# Reading the interface between a minibinder and a ketosteroid isomerase-like protein

The binder covers one face of a helix and a neighbouring strand on its target, a ketosteroid isomerase-like protein from Weeksellaceae. All structures and binding effects here are computed rather than measured, so they may be mistaken.

Target sequence: MKKVLLLLFFSVLQIFSAQEENILKVMANQQIAWNAGNLDQFMQGYWNSEEMMFIGKSGPNYGWQKTLDNYKKSYPTKEKMGTLSFTDQKIKMLGKDYAQVFGKWHLQRTEGDLGGIYTLIFQKFKNGWKIISDHTE

Starting binder, 69 residues: MVVPLKFSDDSYSSVVAESKDGKQLAIIAMPKFAYISDGDTFEKVNGTPEEVAEYLKEKYGVELDVEVD

A model of the two together, with the target as the first chain:
């Protein structure tokens, strides 16, 4: 193996590791916002575009604003939002500007817990990593 | 307040806990390290689940109920 090829390989792995941390930071900020009852801040993790896709149980919806409106309808109070935690979360880098994240989500609520799975596609933009596609059940 | 956190091989688990100073902290854990974020900062703490729990208790007053799979 030539030293130049090895150096390029290690540099790519270091970039992927640093980008994984940036993606985790986006999701951490979303989790803090959710648990504070702040849906507007939670939505900052999503790509602010009419092309952003959110697939829930009722089928796909397109657009950042429609996704926010649906969250406000489904979770109209902090009590219904509950306390969000994640388990089994894994990140797969798809090159330097894309990633896939999947895991389990759980909402602890006094009226009864909710939980499910998610698969996210992240894209790196000039203003950071954003979710461009979310399939949550 | 005691916050349960499961440490699992090959995957992250994360919870939000309130520090003694009232800050909301995201704790994102793996078997050998965790990330701690308050929304502005993002720190990495290397250690076993027990060492991470001790760090959080001493620095932030956060108590974890550690579960290892």

The binder's Y12 and S14 pair, backbone to backbone, with target Q89 and F86. Its V16 and A26 rest against the helix around target I32, while its Y12, I28, Y35 and F42 surround target L24. Each variant is made from the current lead, initially this starting design, and replacements always name binder residues.

## Variant 1

Q: Does predicted binding survive Y35E and G39N intact?

A: No, it weakens greatly. The tyrosine's hydrogen bond to target E21 and its contact with target L24 disappear, and the glutamate probably repels the similarly charged E21. Loop position 39 stays peripheral.

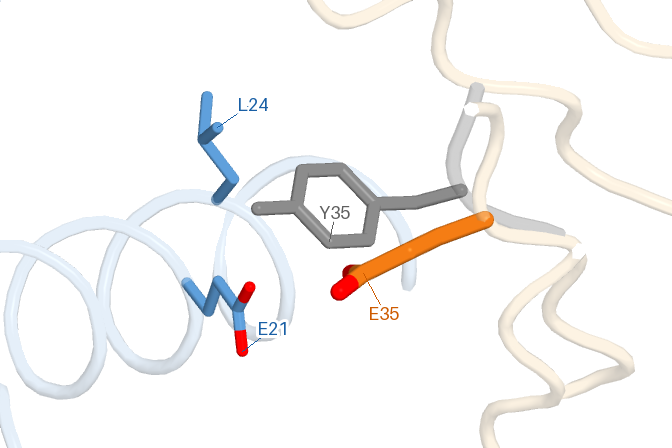
Y35E beside target E21 and L24, with the old side chain gray, the new one orange and target residues blue. In every panel, a dashed line is a polar contact in that particular model; the text goes by what most predictions agree on, which may be fewer bonds.

## Variant 2

Q: After Y35I and F42I, how well is this binder expected to bind?

A: Probably far less well. The two rings cover target E21, L24 and K25, and without them no reliable binding arrangement emerges. Branched isoleucines may lack the necessary reach.

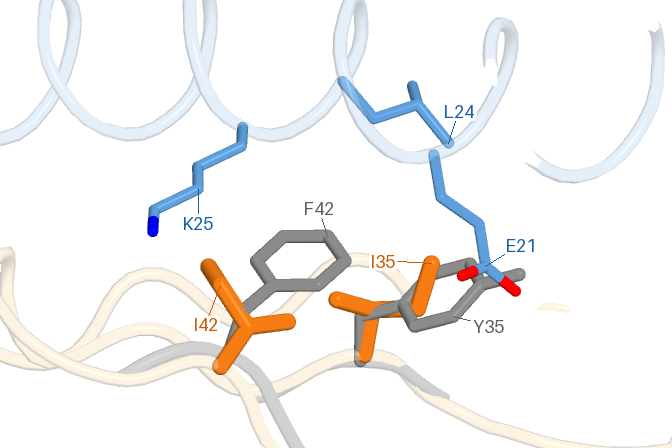
Y35I and F42I laid onto the earlier design's pose, with target E21, L24 and K25.

## Variant 3

Q: In the computational model, do S11N and P31E tighten or loosen the complex?

A: Neither appreciably, and the current lead stays. Loop residue 11 keeps touching target D88 and Q89 but loses K90. Position 31 makes no lasting contact either way.

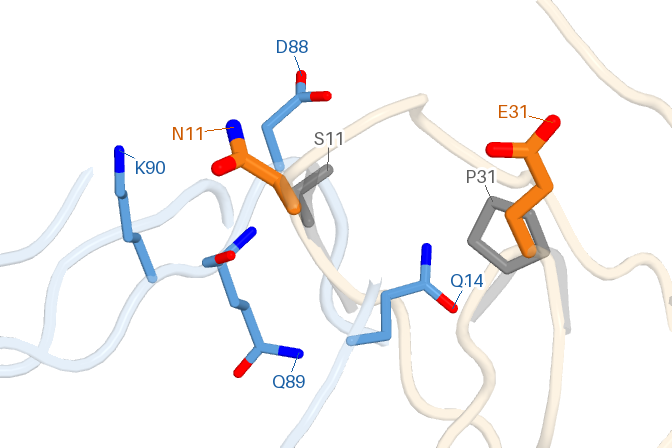
S11N and P31E with target Q14, D88, Q89 and K90.

## Variant 4

Q: Do D10E and Y12R bring stronger predicted binding than the current lead's?

A: No, it weakens. Position 10 still only grazes target K90. The arginine bonds through its backbone to target D88 and Q89 but loses the tyrosine's packing against Q89. The binder shifts, and its Y35 and F42 leave target L24, which may outweigh a new salt bridge from binder K6 to target D88.

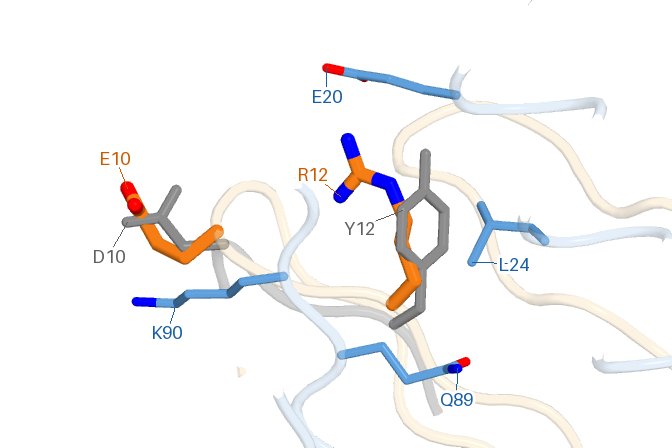
Y12R and D10E with target E20, L24, Q89 and K90.

## Variant 5

Q: Does modelled binding survive Q24R and Y35W intact?

A: No, it falls sharply. The arginine reaches target N35 and A36 but approaches the target's positively charged K78. Tryptophan still touches target E21, yet loses the hydrogen bond and the contact with target L24. Either replacement could be responsible.

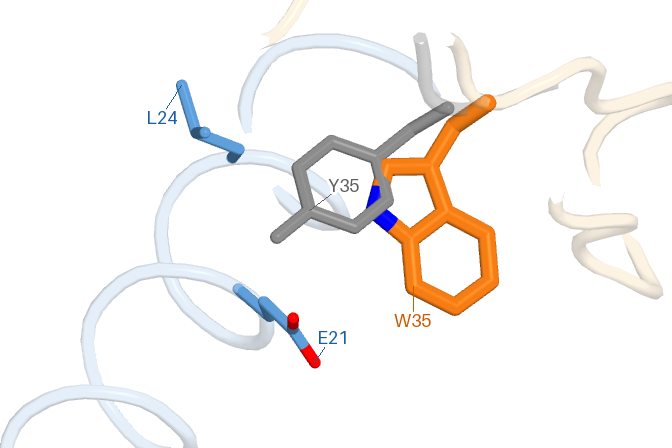
Y35W with target E21 and L24.

## Variant 6

Q: After A26Y and F42M, how well is the binder predicted to bind?

A: Much less well, with no dependable placement on the target. Alanine sits against target A28 and I32, where tyrosine may not fit, and methionine replaces a flat ring that covers target L24 and K25.

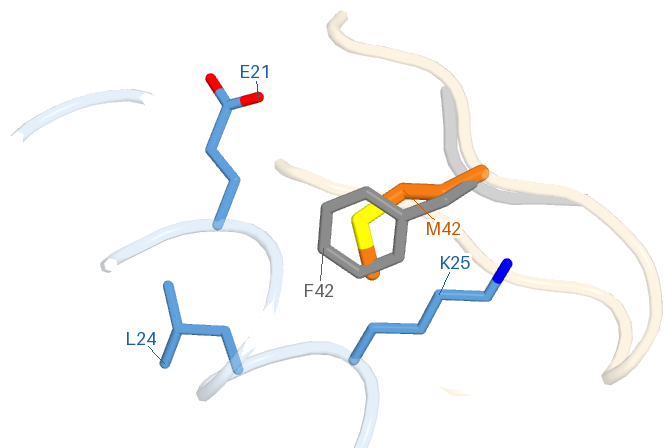
F42M with target E21, L24 and K25.

## Variant 7

Q: Do S13T and Q24F tighten or loosen the modelled complex?

A: It stays about as tight, so neither is kept. Threonine, like serine, only brushes the target strand. Phenylalanine reaches target N35 and A36, beyond glutamine's glancing contact with I32, without a net benefit for the pair.

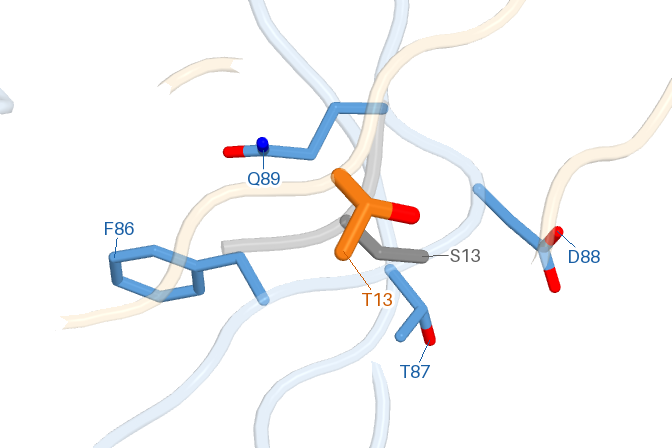
S13T with target F86, T87, D88 and Q89.

## Variant 8

Q: Do S14I and F42L strengthen predicted binding over the current lead?

A: No, it weakens severely, and the binder's position becomes uncertain. Serine's backbone bonds to target Q31 and F86, so a bulkier residue might crowd this junction of helix and strand. Leucine may also cover target L24 and K25 less fully than phenylalanine.

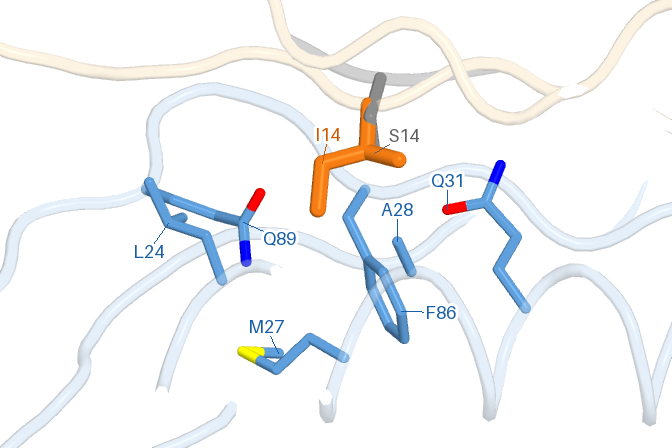
S14I with target L24, M27, A28, Q31, F86 and Q89.

## Variant 9

Q: Is binding expected to survive D10A and Y12T intact?

A: No, it drops steeply, and no convincing complex emerges. Binder D10 hardly meets the target, whereas Y12 lies against target L24 and Q89. Threonine may be too short there, though the replacements are not tested separately.

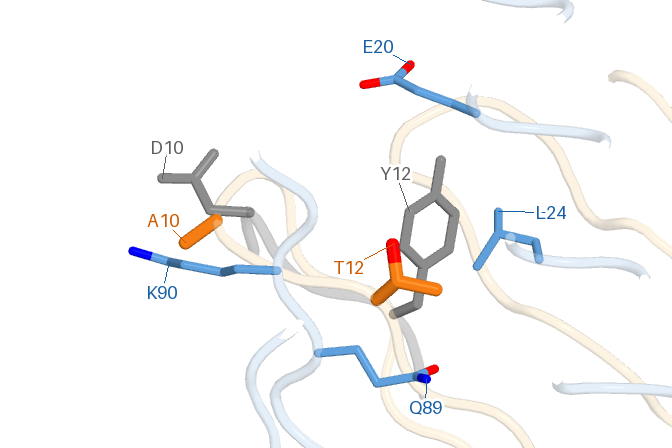
Y12T and D10A with target E20, L24, Q89 and K90.

## Variant 10

Q: After V16T and Q24L, how well is the binder expected to bind?

A: Probably better than before, and both replacements enter the current lead. Threonine, shaped like valine, keeps the contacts with target Q31, I32 and N35 and adds a hydrogen bond to N35. On the next binder strand, leucine settles against target N35 and A36. Similar contacts bring no net gain in variant 7, which suggests, without proving, that the hydrogen bond matters.

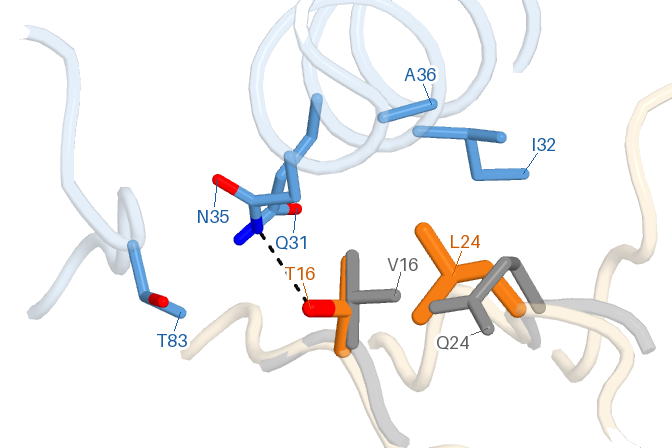
V16T and Q24L with target Q31, I32, N35 and A36.

## Variant 11

Q: In the model, do S13D and Y35F tighten or loosen the complex?

A: They loosen it greatly. Aspartate gains a hydrogen bond to the backbone of target D88 but sits near that residue's negative charge. Phenylalanine lacks the hydroxyl that bonds to target E21, and it loses contact with target F16. Both replacements plausibly carry a cost.

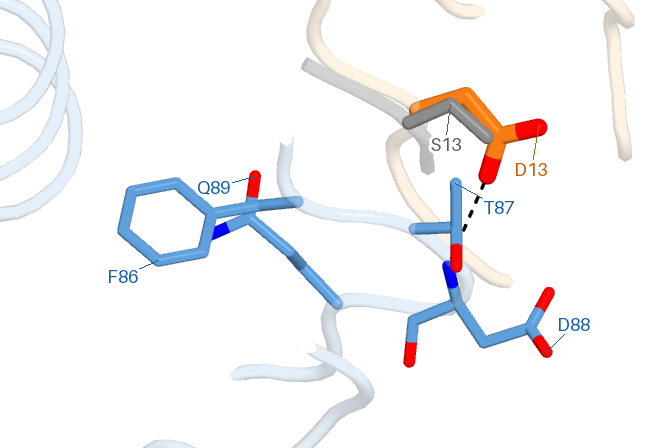
S13D with target F86, T87, D88 and Q89.

## Variant 12

Q: Do D9V and T16E give stronger computed binding than the current lead's?

A: No, it is far weaker, without a trustworthy bound structure. Binder D9 has no regular partner, but T16 fits against target Q31, I32 and N35, where a long, charged glutamate may be hard to accommodate.

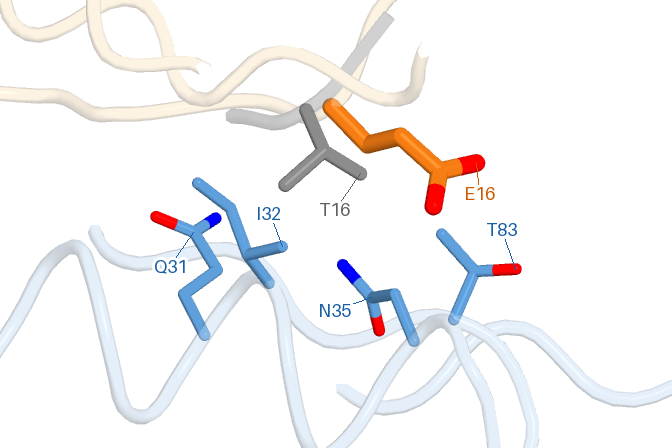
T16E with target Q31, I32, N35 and T83.

## Variant 13

Q: Does predicted binding come through T16S and S37L intact?

A: No, it weakens greatly, and the binder cannot be placed reliably. Serine lacks threonine's methyl group, which may support packing near target I32. Leucine adds bulk where S37 skims target A28, N29 and I32, possibly crowding the helix.

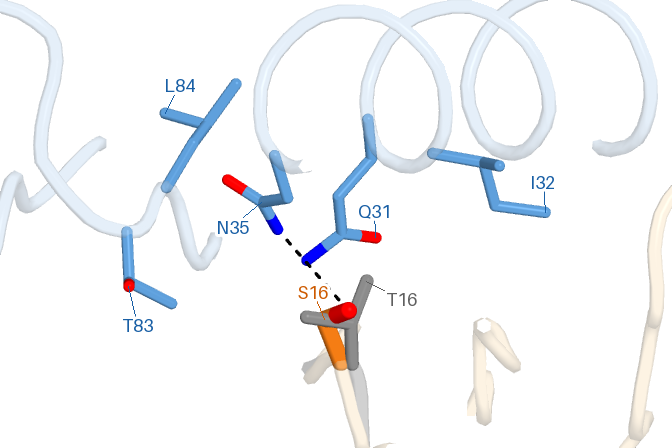
T16S with target Q31, I32, N35, T83 and L84.

## Variant 14

Q: After Y12L and K32D, how well is the binder predicted to bind?

A: Better than before, and both are carried forward. Leucine preserves hydrophobic contact with target F16 and L24, loses K90, and bonds through its backbone to D88 as well as Q89. Loop residue 32, previously unengaged, now touches target L13, and binder S14 gains a hydrogen bond to target Q31 while losing one to Q89. The credit cannot be divided between the replacements.

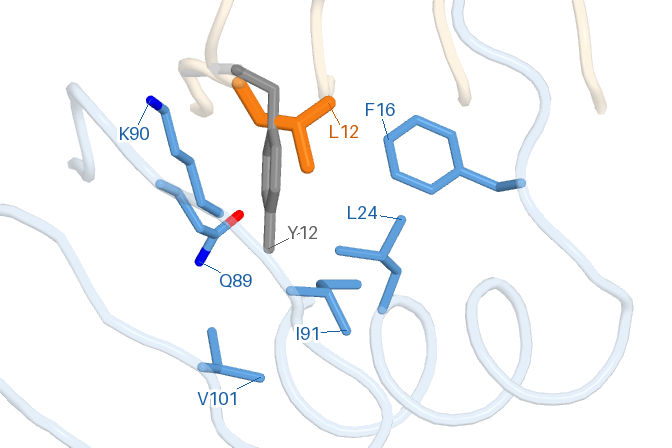
Y12L with target F16, L24, Q89 and K90.

## Variant 15

Q: Does N46E tighten or loosen the computed complex?

A: Neither; it is essentially unchanged, and the current lead stays. Neither side chain at this strand position makes lasting contact with the target, which probably explains why.

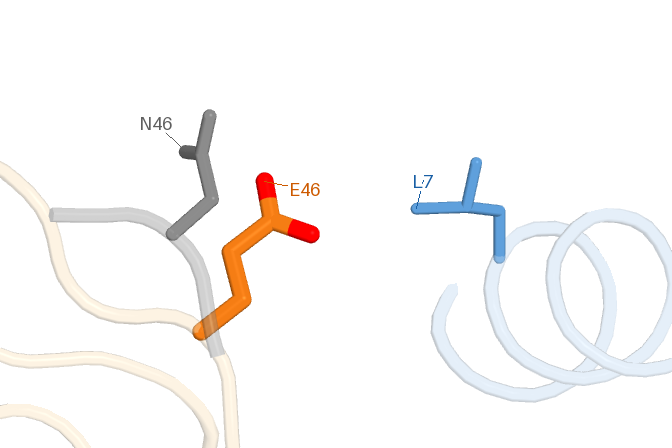
N46E with target L7.

## Variant 16

Q: Do A26V and Y35F bring stronger predicted binding than the current lead's?

A: No, it is much weaker, and the bound arrangement is unclear. Valine may crowd target A28 and I32 where alanine fits, while phenylalanine cannot supply tyrosine's hydrogen bond to target E21.

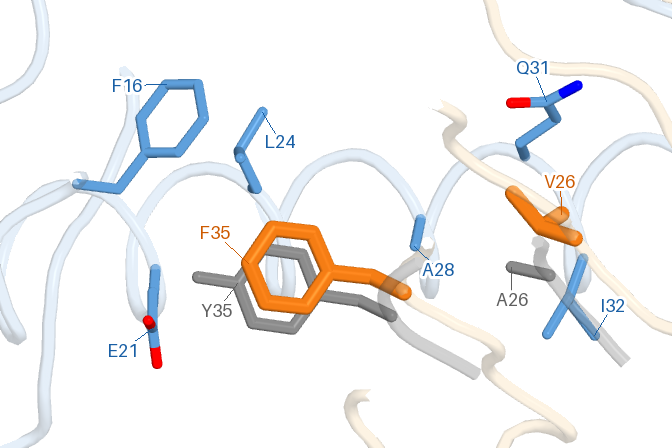
Y35F and A26V with target F16, E21, L24, A28 and I32.

## Variant 17

Q: Does modelled binding survive L25F and F42Y intact?

A: No, it suffers a large loss. Binder position 25 remains marginal. The tyrosine hydrogen-bonds to target N29 and the backbone of K25, but gives up phenylalanine's contacts with target E21 and L24. The polar bonds seem a poor substitute for that packing.

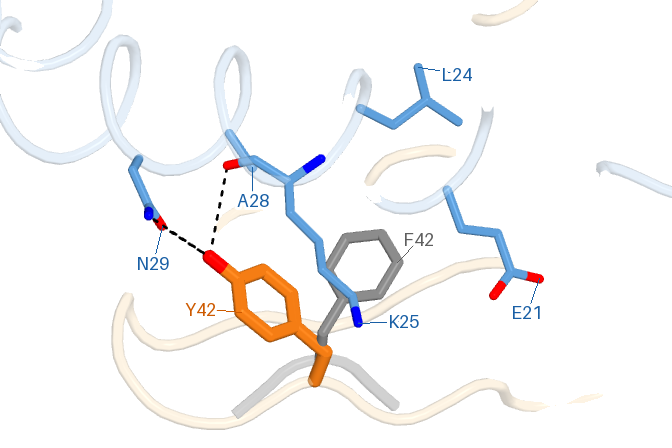
F42Y with target E21, L24, K25, A28 and N29.

## Variant 18

Q: After P31R, how well is the binder expected to bind?

A: Probably better than before, and the replacement is kept. Neither proline nor arginine holds a contact with the target, so direct interactions do not explain the gain. Elsewhere, binder K6 forms a salt bridge with target D88 and binder M30 meets target F16, while binder L12 loses its packing against target Q89. An indirect adjustment of the loop is possible, although removing proline brings no gain in variant 3.

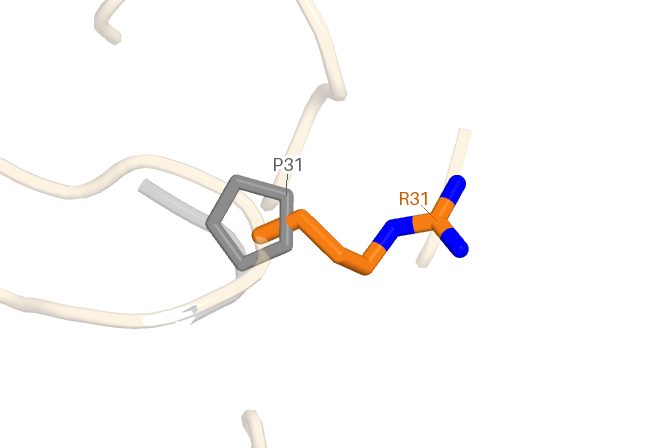
P31R, with no target residue close enough to be drawn.

## The final design

The best design is variant 18, which carries Y12L, V16T, Q24L, P31R and K32D and is predicted to bind far better than the start.

Final sequence: MVVPLKFSDDSLSSVTAESKDGKLLAIIAMRDFAYISDGDTFEKVNGTPEEVAEYLKEKYGVELDVEVD

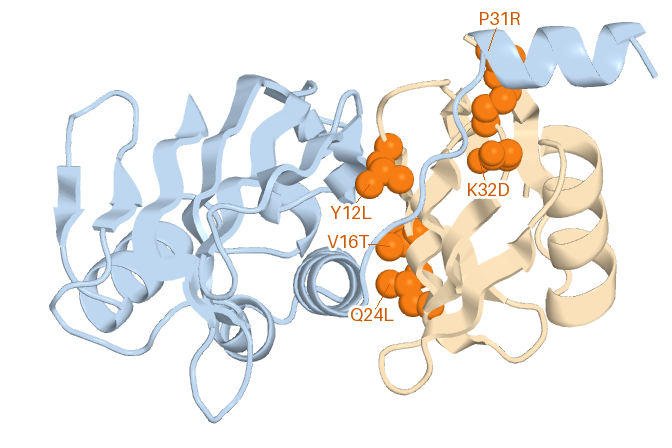
The whole final complex, with the target pale blue, the binder pale orange and side chains that differ from the start as orange spheres.

## What this target wants

The predictions favor a binder strand whose positions 12 and 14 pair with the backbone of target F86, D88 and Q89, alongside hydrophobic cover for target L24 from binder L12, Y35 and F42. Tyrosine suits position 35, where it bonds to target E21, and phenylalanine suits 42. Every variant replacing either ring fares far worse, though always with a second replacement present.

Further along the target helix, the favored binder has a small serine at 14, alanine at 26, threonine at 16 to bond with target N35, and leucine at 24. In its loop, R31 seems to help indirectly and D32 touches target L13. The predictions argue against added bulk at binder positions 14 and 26, acidic side chains beside target E21 or D88, and trading packing on target L24 for extra hydrogen bonds.